The target is bacterial 3-dehydroquinate dehydratase: MKKVLMMHGPSHNMFGHRDKNLYGTVTYEEINRKMEETAKELGLELEIFQSNHEGDFIDKVQEAFFQKVDAVIANPGGWTNSSIAVKDALDILTCPRVEVHMSNVFKKHNGTAQAETAKTATGVIIGFGAEAYCLALQAVAAILKD

Starting antibody Fv, numbered sequentially along each chain: VH: QVQLQQPGTDLVKPGASVKLSCKASGYDFTKGAIHWVKQRPGQGLEWIGNIFPNSGKTNQNEKFKNKATLTVDKSSSTAYMHLSSLTSEDSAVYYCAIDLQRLDYWGQGTTLTVSS VL: DIVMTQSQKFMSTSVGDRVSVTCKASQNIGSFLAWYQQKPGQSPKALIYSASNRYSGVPDRFTGSGSGTDFTLTISDVQSEDLTEYFCEQYFRLPLTFGGGTKLEIK

A model of the two together, with the target as the first chain:
């Protein structure tokens, strides 16, 4: 069975509990439950990880590398632009990596907003809110089927 | 094509130090990790440690923490292992191996002989 | 450290046979196990990862099975080039550790 790691970035455990205009009303727990259901339907073994700490996130990427996970889905949140260390860690992966953001990060101020970690991802899913996560599982399933 | 080039042999005296090289080609050197493995004649394989060329981060077998130091030179796509205070117990073949998660390539190994 | 045990150091077989090489871990390692082939005077060559997944270019006659503590590499339709040494390796936890090896010999 193919192994997939979902990695949530800082404060993502608070989805549904703050700033509903930006993140909607769907909770972190509901996102993860739906991902687990979708992964089961796709025949994927899913592990879900979240941390507010760059070091934990980096260590988890390295663990995924050594454990030869078959794909990574990552929403690094603000670390996409603020953490060269997280970007460097994600860049060691040679498996498919799909980056997810709930909002369309490219619509921010004058089009100058960037997603630096996305530049080396296999694919990017942005702007679909909570649906982005299960769409990423579908994308991973398609890539791994080949 | 992914390749690792290691010198075939090296002869050193007890108490000396040696720096073993492992030149990589055929892939993005900043991806994945490089492992070092020891094999003595008639014995199994023993993991020394690894290094991530992108960050320079290492993980090392505690058994070798005072024996081996792992480094990389990104500009030459070369990994190095420095072995210090050599004894006859260090006489072995030393392999480097590229770990690209789903791709695994080994160098030919360097035969190190520590002899008076 | 996680100890990997290959209880048979030598196994006799013939070309065309089916042979199974076993490996036991000292603790549960899930499926984080690889198999390697090493011919005399050569570096190891990776065959299997995640207990059962073949690396690209590895012939179908090599199959891996098992999880937890007990693992098997099965070679169906043994070829003459397969009469060499096989190692298991766990990569569940550092330090990475290898089994002692199993040499396949002609009967």
């Amino acid at each position: 069975m193919k192994k997939v790691l979902m990695m949530h970035g800082p404060s993502h455990n608070m989805f549904g509990h703050r700033d509903k205009n930006l993140y909607g009303t769907v909770t972190y727990e509901e996102i993860n439950r739906k991902m687990e259901e979708t992964a089961k339907e796709l025949g994927l073994e899913l592990e879900i990880f979240q941390s507010n700490h760059e070091g934990d996130f980096i260590d988890k990427v390295q663990e995924a590398f050594f454990q030869k996970v078959d794909a990574v889905i990552a929403n690094p949140g603000g670390w996409t632009n603020s953490s060269i260390a997280v970007k460097d860690a994600l860049d060691i992966l040679t498996c498919p990596r799909v980056e997810v953001h709930m909002s369309n990060v490219f619509k921010k101020h004058n089009g100058t907003a960037q997603a630096e970690t996305a530049k080396t991802a296999t694919g990017v899913i942005i702007g679909f809110g909570a649906e982005a996560y299960c769409l990423a599982l579908q994308a991973v399933a398609a890539i791994l089927k080949d | 094509q992914v390749q690792l080039q290691q010198p075939g042999t090296d002869l050193v005296k007890p108490g000396a130090s040696v720096k073993l090289s492992c030149k990589a080609s055929g892939y993005d050197f900043t991806k994945g990790a490089i492992h070092w493995v020891k094999q003595r004649p008639g014995q199994g394989l023993e993991w020394i440690g690894n290094i991530f060329p992108n960050s320079g981060k290492t993980n090392q077998n505690e058994k070798f923490k005072n024996k081996a130091t792992l480094t990389v030179d990104k500009s030459s796509s070369t990994a190095y292992m420095h072995l210090s205070s050599l004894t006859s117990e260090d006489s072995a073949v030393y392999y480097c191996a590229i770990d690209l998660q789903r791709l695994d390539y080994w160098g030919q190994g360097t035969t190190l002989t520590v002899s008076s | 450290d996680i100890v990997m045990t290959q209880s048979q150091k030598f196994m006799s077989t013939s070309v065309g046979d089916r042979v199974s090489v076993t490996c036991k871990a000292s603790q549960n390692i899930g499926s984080f196990l690889a198999w390697y082939q090493q011919k005399p005077g050569q570096s190891p060559k990776a065959l299997i990862y995640s207990a059962s997944n073949r690396y690209s270019g590895v012939p179908d006659r090599f199959t891996g099975s098992g999880s937890g503590t007990d693992f098997t590499l099965t070679i169906s339709d043994v070829q003459s080039e397969d009469l060499t040494e096989y190692f298991c390796e766990q990569y569940f936890r550092l330090p990475l550790t290898f089994g002692g090896g199993t040499k396949l010999e002609i009967k």

All structures and binding outcomes here are a computer model's predictions, not measurements.

## Mutant 1

The first mutant combined heavy D104E, light I29V and light F32Y. Only light F32 had steady contacts, lying against target K3 and Q67.

The result was a large predicted loss, so the starting design remained the running best. The antibody could not be placed reliably, leaving no contacts to explain why such conservative mutations cost so much.

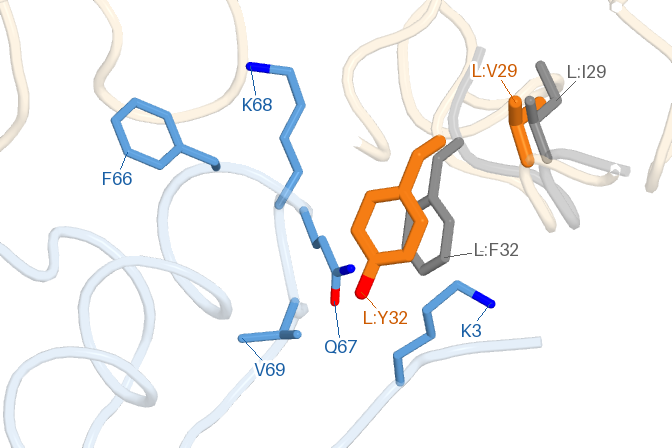
Light F32Y and I29V overlaid on the earlier pose near target K3 and Q67, with old side chains gray, new ones orange and target residues blue. In every panel, a dashed line is a polar contact in that particular model; some don't hold up in repeat predictions, and the text doesn't count them.

## Mutant 2

Heavy R102K changed a CDR-H3 arginine that only grazed target D70, T94, P96 and L144.

Predicted binding was essentially unchanged, and the mutation was not kept. The lysine made no lasting contact, so trading one loosely engaged cation for another probably mattered little in this background.

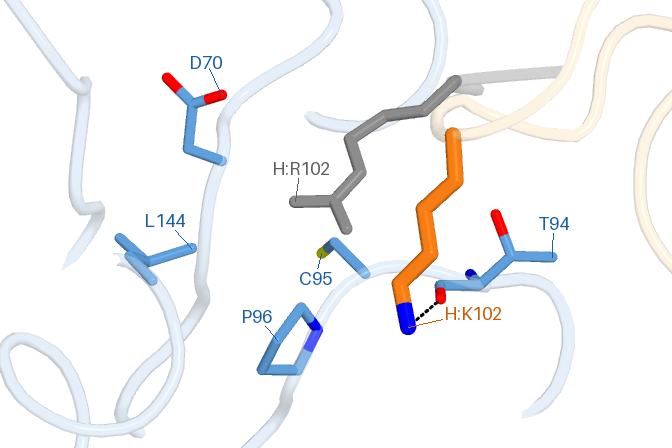
Heavy R102K beside target D70, T94, P96 and L144.

## Mutant 3

This one carried heavy K31H, N50I, F52L and Q101I. Heavy K31 had hydrogen-bonded to the backbone of target D91, heavy N50 had brushed target F66, and heavy F52 had rested against target F65, F66 and I92. Heavy Q101 had touched target F65 and C95 and hydrogen-bonded with K68, V69, T94 and C95.

It was far inferior by the score and was dropped. No dependable pose emerged. Isoleucine cannot make glutamine's side-chain hydrogen bonds, a plausible cause, though any of the mutations could have contributed.

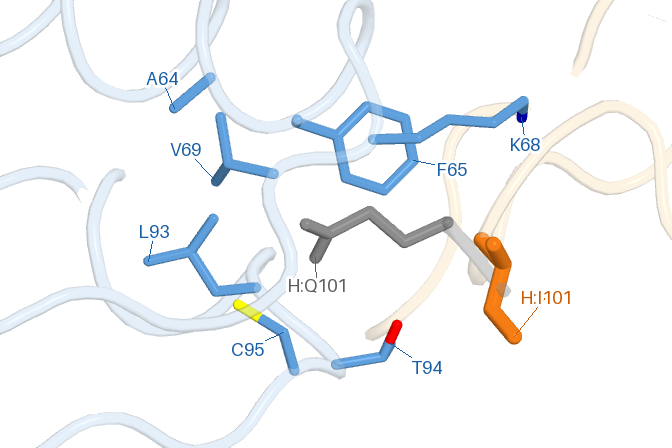
Heavy Q101I overlaid on the earlier pose among target F65, V69, T94 and C95.

## Mutant 4

Heavy Q101R alone replaced that glutamine, whose side chain had bonded to the target backbone at V69, T94 and C95.

This was predicted to weaken binding greatly, and the starting design stayed. No convincing complex formed in the model. Arginine is longer, charged and unable to accept side-chain hydrogen bonds, so it probably fitted poorly where a neutral amide had sat beside target K68.

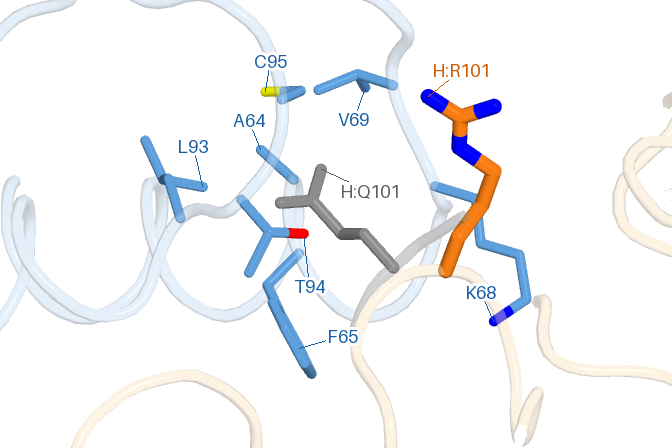
Heavy Q101R overlaid on the earlier pose near target K68, V69, T94 and C95.

## Mutant 5

Heavy R102K and light F32Y returned, joined by light Y91H. Heavy R102 had skimmed the target around D70, light F32 had touched target K3 and Q67, and light Y91 in CDR-L3 had leaned on target Q67 and K68.

A large predicted gain made this the running best. Light H91 kept the tyrosine's contacts and added a hydrogen bond to the backbone of target F66. Heavy K102 now lay against target K68 and bonded to the backbone of K68 and V69, while light Y32 kept the same partners. The new backbone bonds may explain the gain. Histidine was the only untried ingredient, but it may have needed the other two.

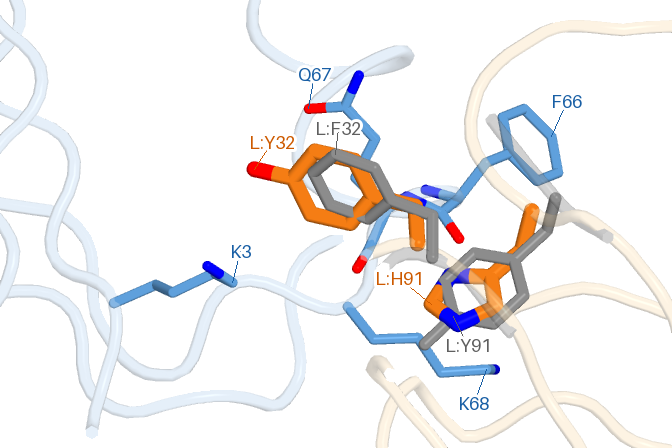
Light Y91H and F32Y with target K3, F66, Q67 and K68.

## Mutant 6

Heavy S55A removed the hydroxyl from a CDR-H2 serine that had no stable target contact.

The mutant was expected to be a stronger binder and became the running best. The alanine settled against target D88, perhaps because a methyl group is cheaper to bury than a hydroxyl without a partner.

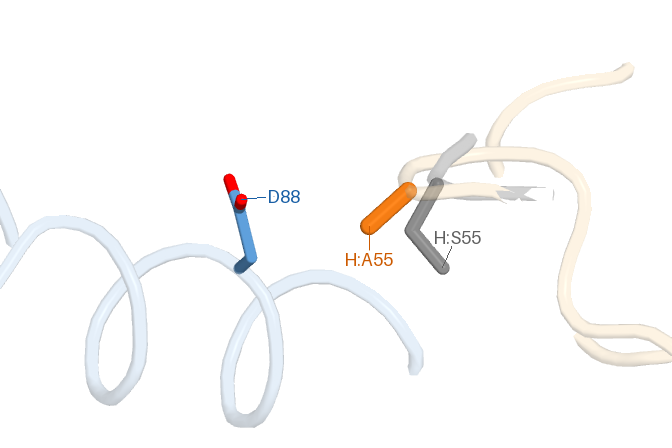
Heavy S55A next to target D88.

## Mutant 7

Heavy F52R, L100F and K102F came together. In the running best, heavy F52 touched target Q62, F65, F66 and I92. Heavy L100 lay against target T94 and bonded to it through its own backbone, and heavy K102 now formed a salt bridge with target D70.

Predicted binding fell sharply, and none was kept. The pose was too uncertain to read. Putting a charge on a hydrophobic patch is a likely cause, although the lost salt bridge or extra bulk could also matter.

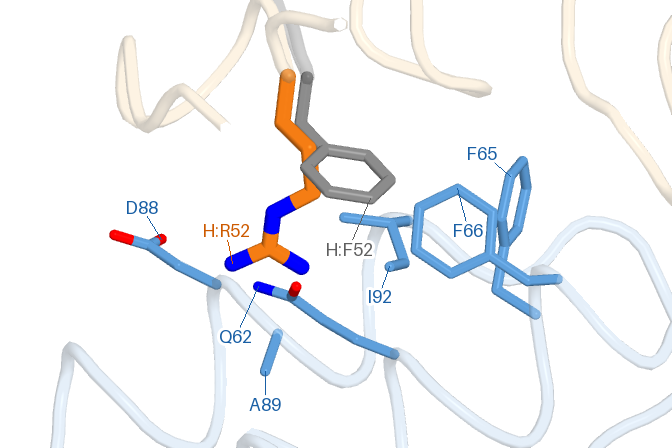
Heavy F52R overlaid on the earlier pose facing target Q62, F65, F66 and I92.

## Mutant 8

Heavy K31Q, F52L and K102T were combined with light H91I. Respectively, the old residues had bonded to the backbone of target D91, covered the target's F65/F66/I92 patch, paired with target D70 and bonded to the backbone of target F66.

The mutant was expected to be a much weaker binder and was discarded. Heavy L52 reached only target I92, while heavy Q31 and T102 made glancing contacts. Light I91 still touched target Q67 and K68 but lacked the hydrogen bond. Heavy H35 and N50 also lost target F66, and heavy G32 lost its backbone bond with target I92. New hydrogen bonds from heavy Q101 and light Y49 apparently could not offset this widespread loosening.

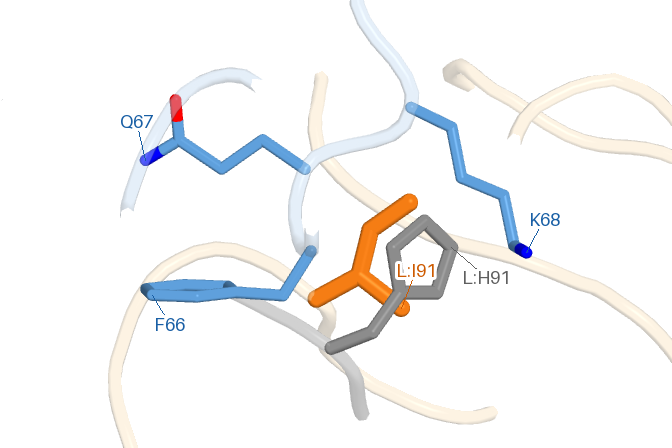
Light H91I beside target F66, Q67 and K68.

## Mutant 9

Light F92Y added a hydroxyl to a CDR-L3 residue whose backbone hydrogen-bonded to target Q67.

By the score it was about level with the running best, which stayed. The same bond persisted, and the hydroxyl seemingly found nothing to do.

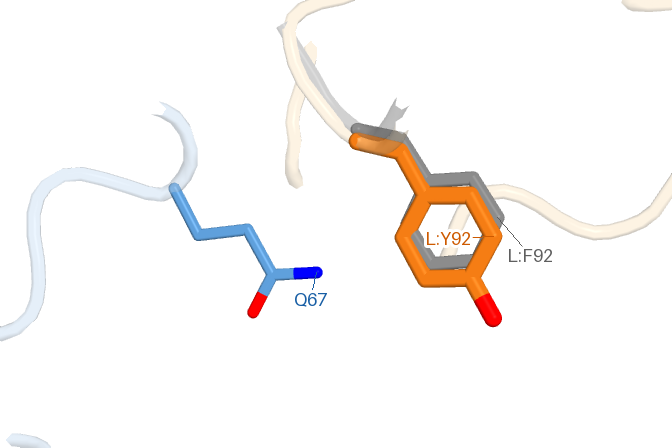
Light F92Y near target Q67.

## Mutant 10

Heavy T30N and K57W were joined by light I29V and F92Y. Heavy T30 had grazed target D91, and light F92 had its backbone bond to target Q67. Neither light I29 nor heavy K57 had a steady partner, although the lysine had bonded to target Q62 in the starting design.

This mutant was superior by the score, and all four mutations were carried forward. Heavy W57 spread across target I58, A85, D88, A89 and I92, while contacts at the other three positions were unchanged. A broad indole covering this largely nonpolar helical surface is the likeliest explanation, though it was not tested alone. With light I29V and F32Y both now accommodated, heavy D104E became the main suspect in mutant 1, albeit in a different background.

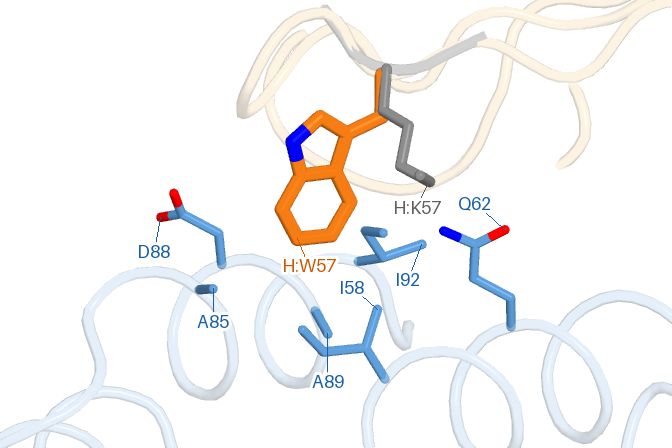
Heavy K57W with target I58, A85, D88, A89 and I92.

## Mutant 11

The mutations were heavy D99F and L100A with light Y32R and Y92F. Heavy D99 had touched target F65 and formed a salt bridge with K68, and heavy L100 had engaged target T94. Light Y32 had rested on target K3 and Q67, and light Y92 had bonded to that same glutamine.

The predicted loss was large, and the running best stood. No trustworthy binding mode was found. Removing an acid beside target K68 while adding arginine beside target K3 plausibly made the charges less compatible, but neither effect was isolated.

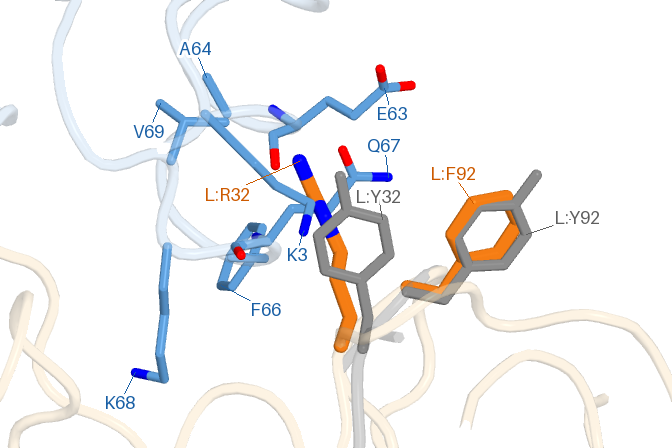
Light Y32R and Y92F overlaid on the earlier pose near target K3, Q67 and K68.

## Mutant 12

Heavy N50Q added a methylene to a CDR-H2 side chain that sat against target F66.

It was predicted to weaken binding and was not kept. The glutamine only brushed target F65 and F66, and heavy H35 and F52 both lost contact with target F66. The longer side chain probably disturbed the close fit around that ring.

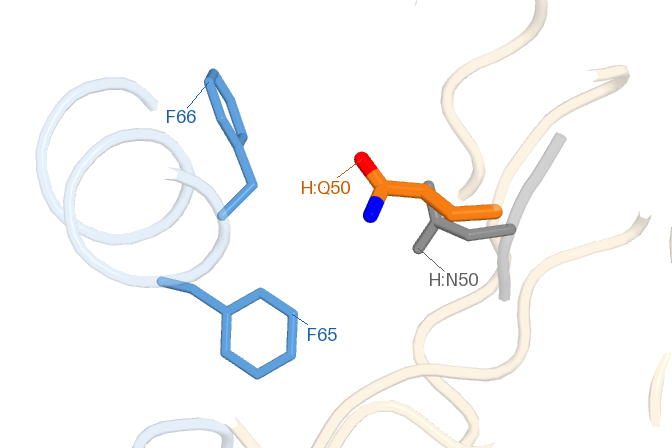
Heavy N50Q beside target F65 and F66.

## Mutant 13

Heavy N30V and F52I were paired with light H91Y and Y92S. Heavy N30 had skimmed target D91, and heavy F52 had covered target Q62, F65, F66 and I92. Light H91 and Y92 had hydrogen-bonded to target F66 and Q67, respectively.

The combination was inferior by the score and was set aside. Heavy I52 missed target F65, both light-chain hydrogen bonds disappeared, and heavy V30 stayed peripheral. Heavy A55, W57 and N59 also lost contacts, while heavy K31 and A33 gained some. Reduced hydrophobic coverage and the missing bonds probably shared the blame.

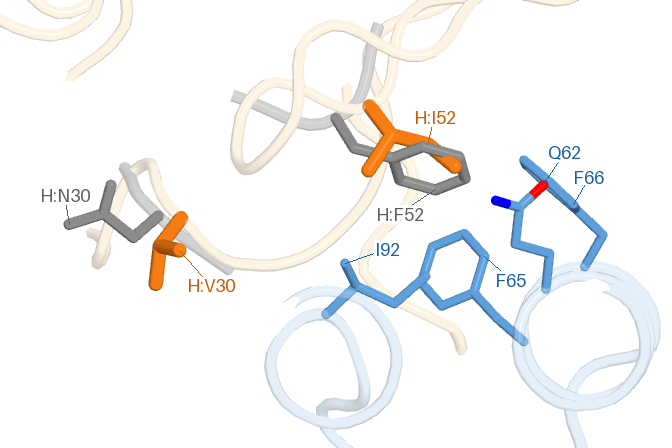
Heavy F52I and N30V with target Q62, F65, F66 and I92.

## Mutant 14

Heavy F52Y and K102L came with light Y32L and Y49R. Heavy F52 had occupied the hydrophobic patch, and heavy K102 had paired with target D70 while sitting near the like-charged target K2. Light Y32 had touched target K3 and Q67, and light Y49, a framework residue, had lain against target K68.

The mutant was expected to bind far more weakly and was rejected. Its placement was unreliable, so no contacts explain the result. Repulsion between light R49 and target K68 is one possibility, and burying a hydroxyl at heavy 52 is another.

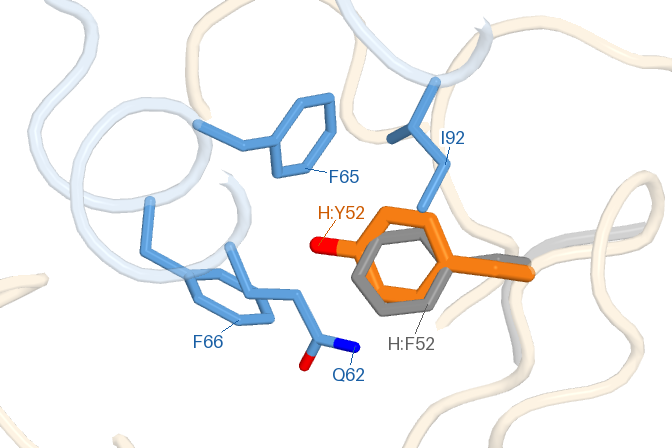
Heavy F52Y overlaid on the earlier pose against target Q62, F65, F66 and I92.

## What the predictions favor

Mutant 10 was the best overall, a large predicted gain over the start. It carried heavy T30N, S55A, K57W and R102K, with light I29V, F32Y, Y91H and F92Y.

Final sequence: VH: QVQLQQPGTDLVKPGASVKLSCKASGYDFNKGAIHWVKQRPGQGLEWIGNIFPNAGWTNQNEKFKNKATLTVDKSSSTAYMHLSSLTSEDSAVYYCAIDLQKLDYWGQGTTLTVSS VL: DIVMTQSQKFMSTSVGDRVSVTCKASQNVGSYLAWYQQKPGQSPKALIYSASNRYSGVPDRFTGSGSGTDFTLTISDVQSEDLTEYFCEQHYRLPLTFGGGTKLEIK

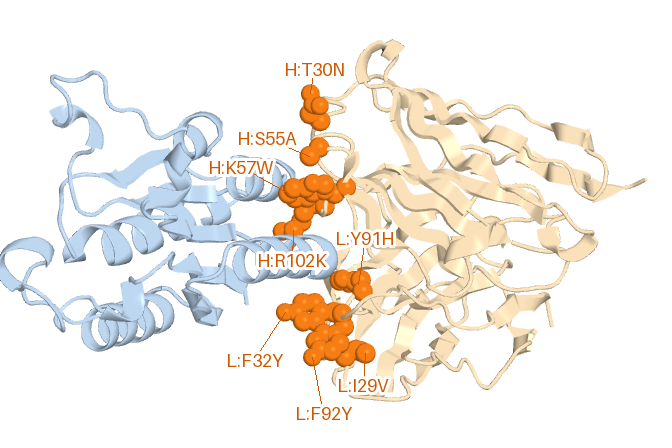
The whole final complex, with the target pale blue, the binder pale orange and side chains that differ from the start as orange spheres.

The predictions favor close, nonpolar coverage of the target's helices. That means phenylalanine at heavy 52 over target F65, F66 and I92, a compact asparagine at heavy 50, alanine at heavy 55 and probably tryptophan at heavy 57.

Around that patch, they favor hydrogen bonds to the target backbone from glutamine at heavy 101 and histidine at light 91. Aspartate at heavy 99 and lysine at heavy 102 complement target K68 and D70, while aromatics at light 32 and 49 lie against target K3 and K68.

The clearest things to avoid are arginine at heavy 101 and glutamine at heavy 50. Replacing heavy F52 or placing arginine beside the target's lysines at light 32 or 49 also always accompanied predicted losses, though these were tested only in combinations.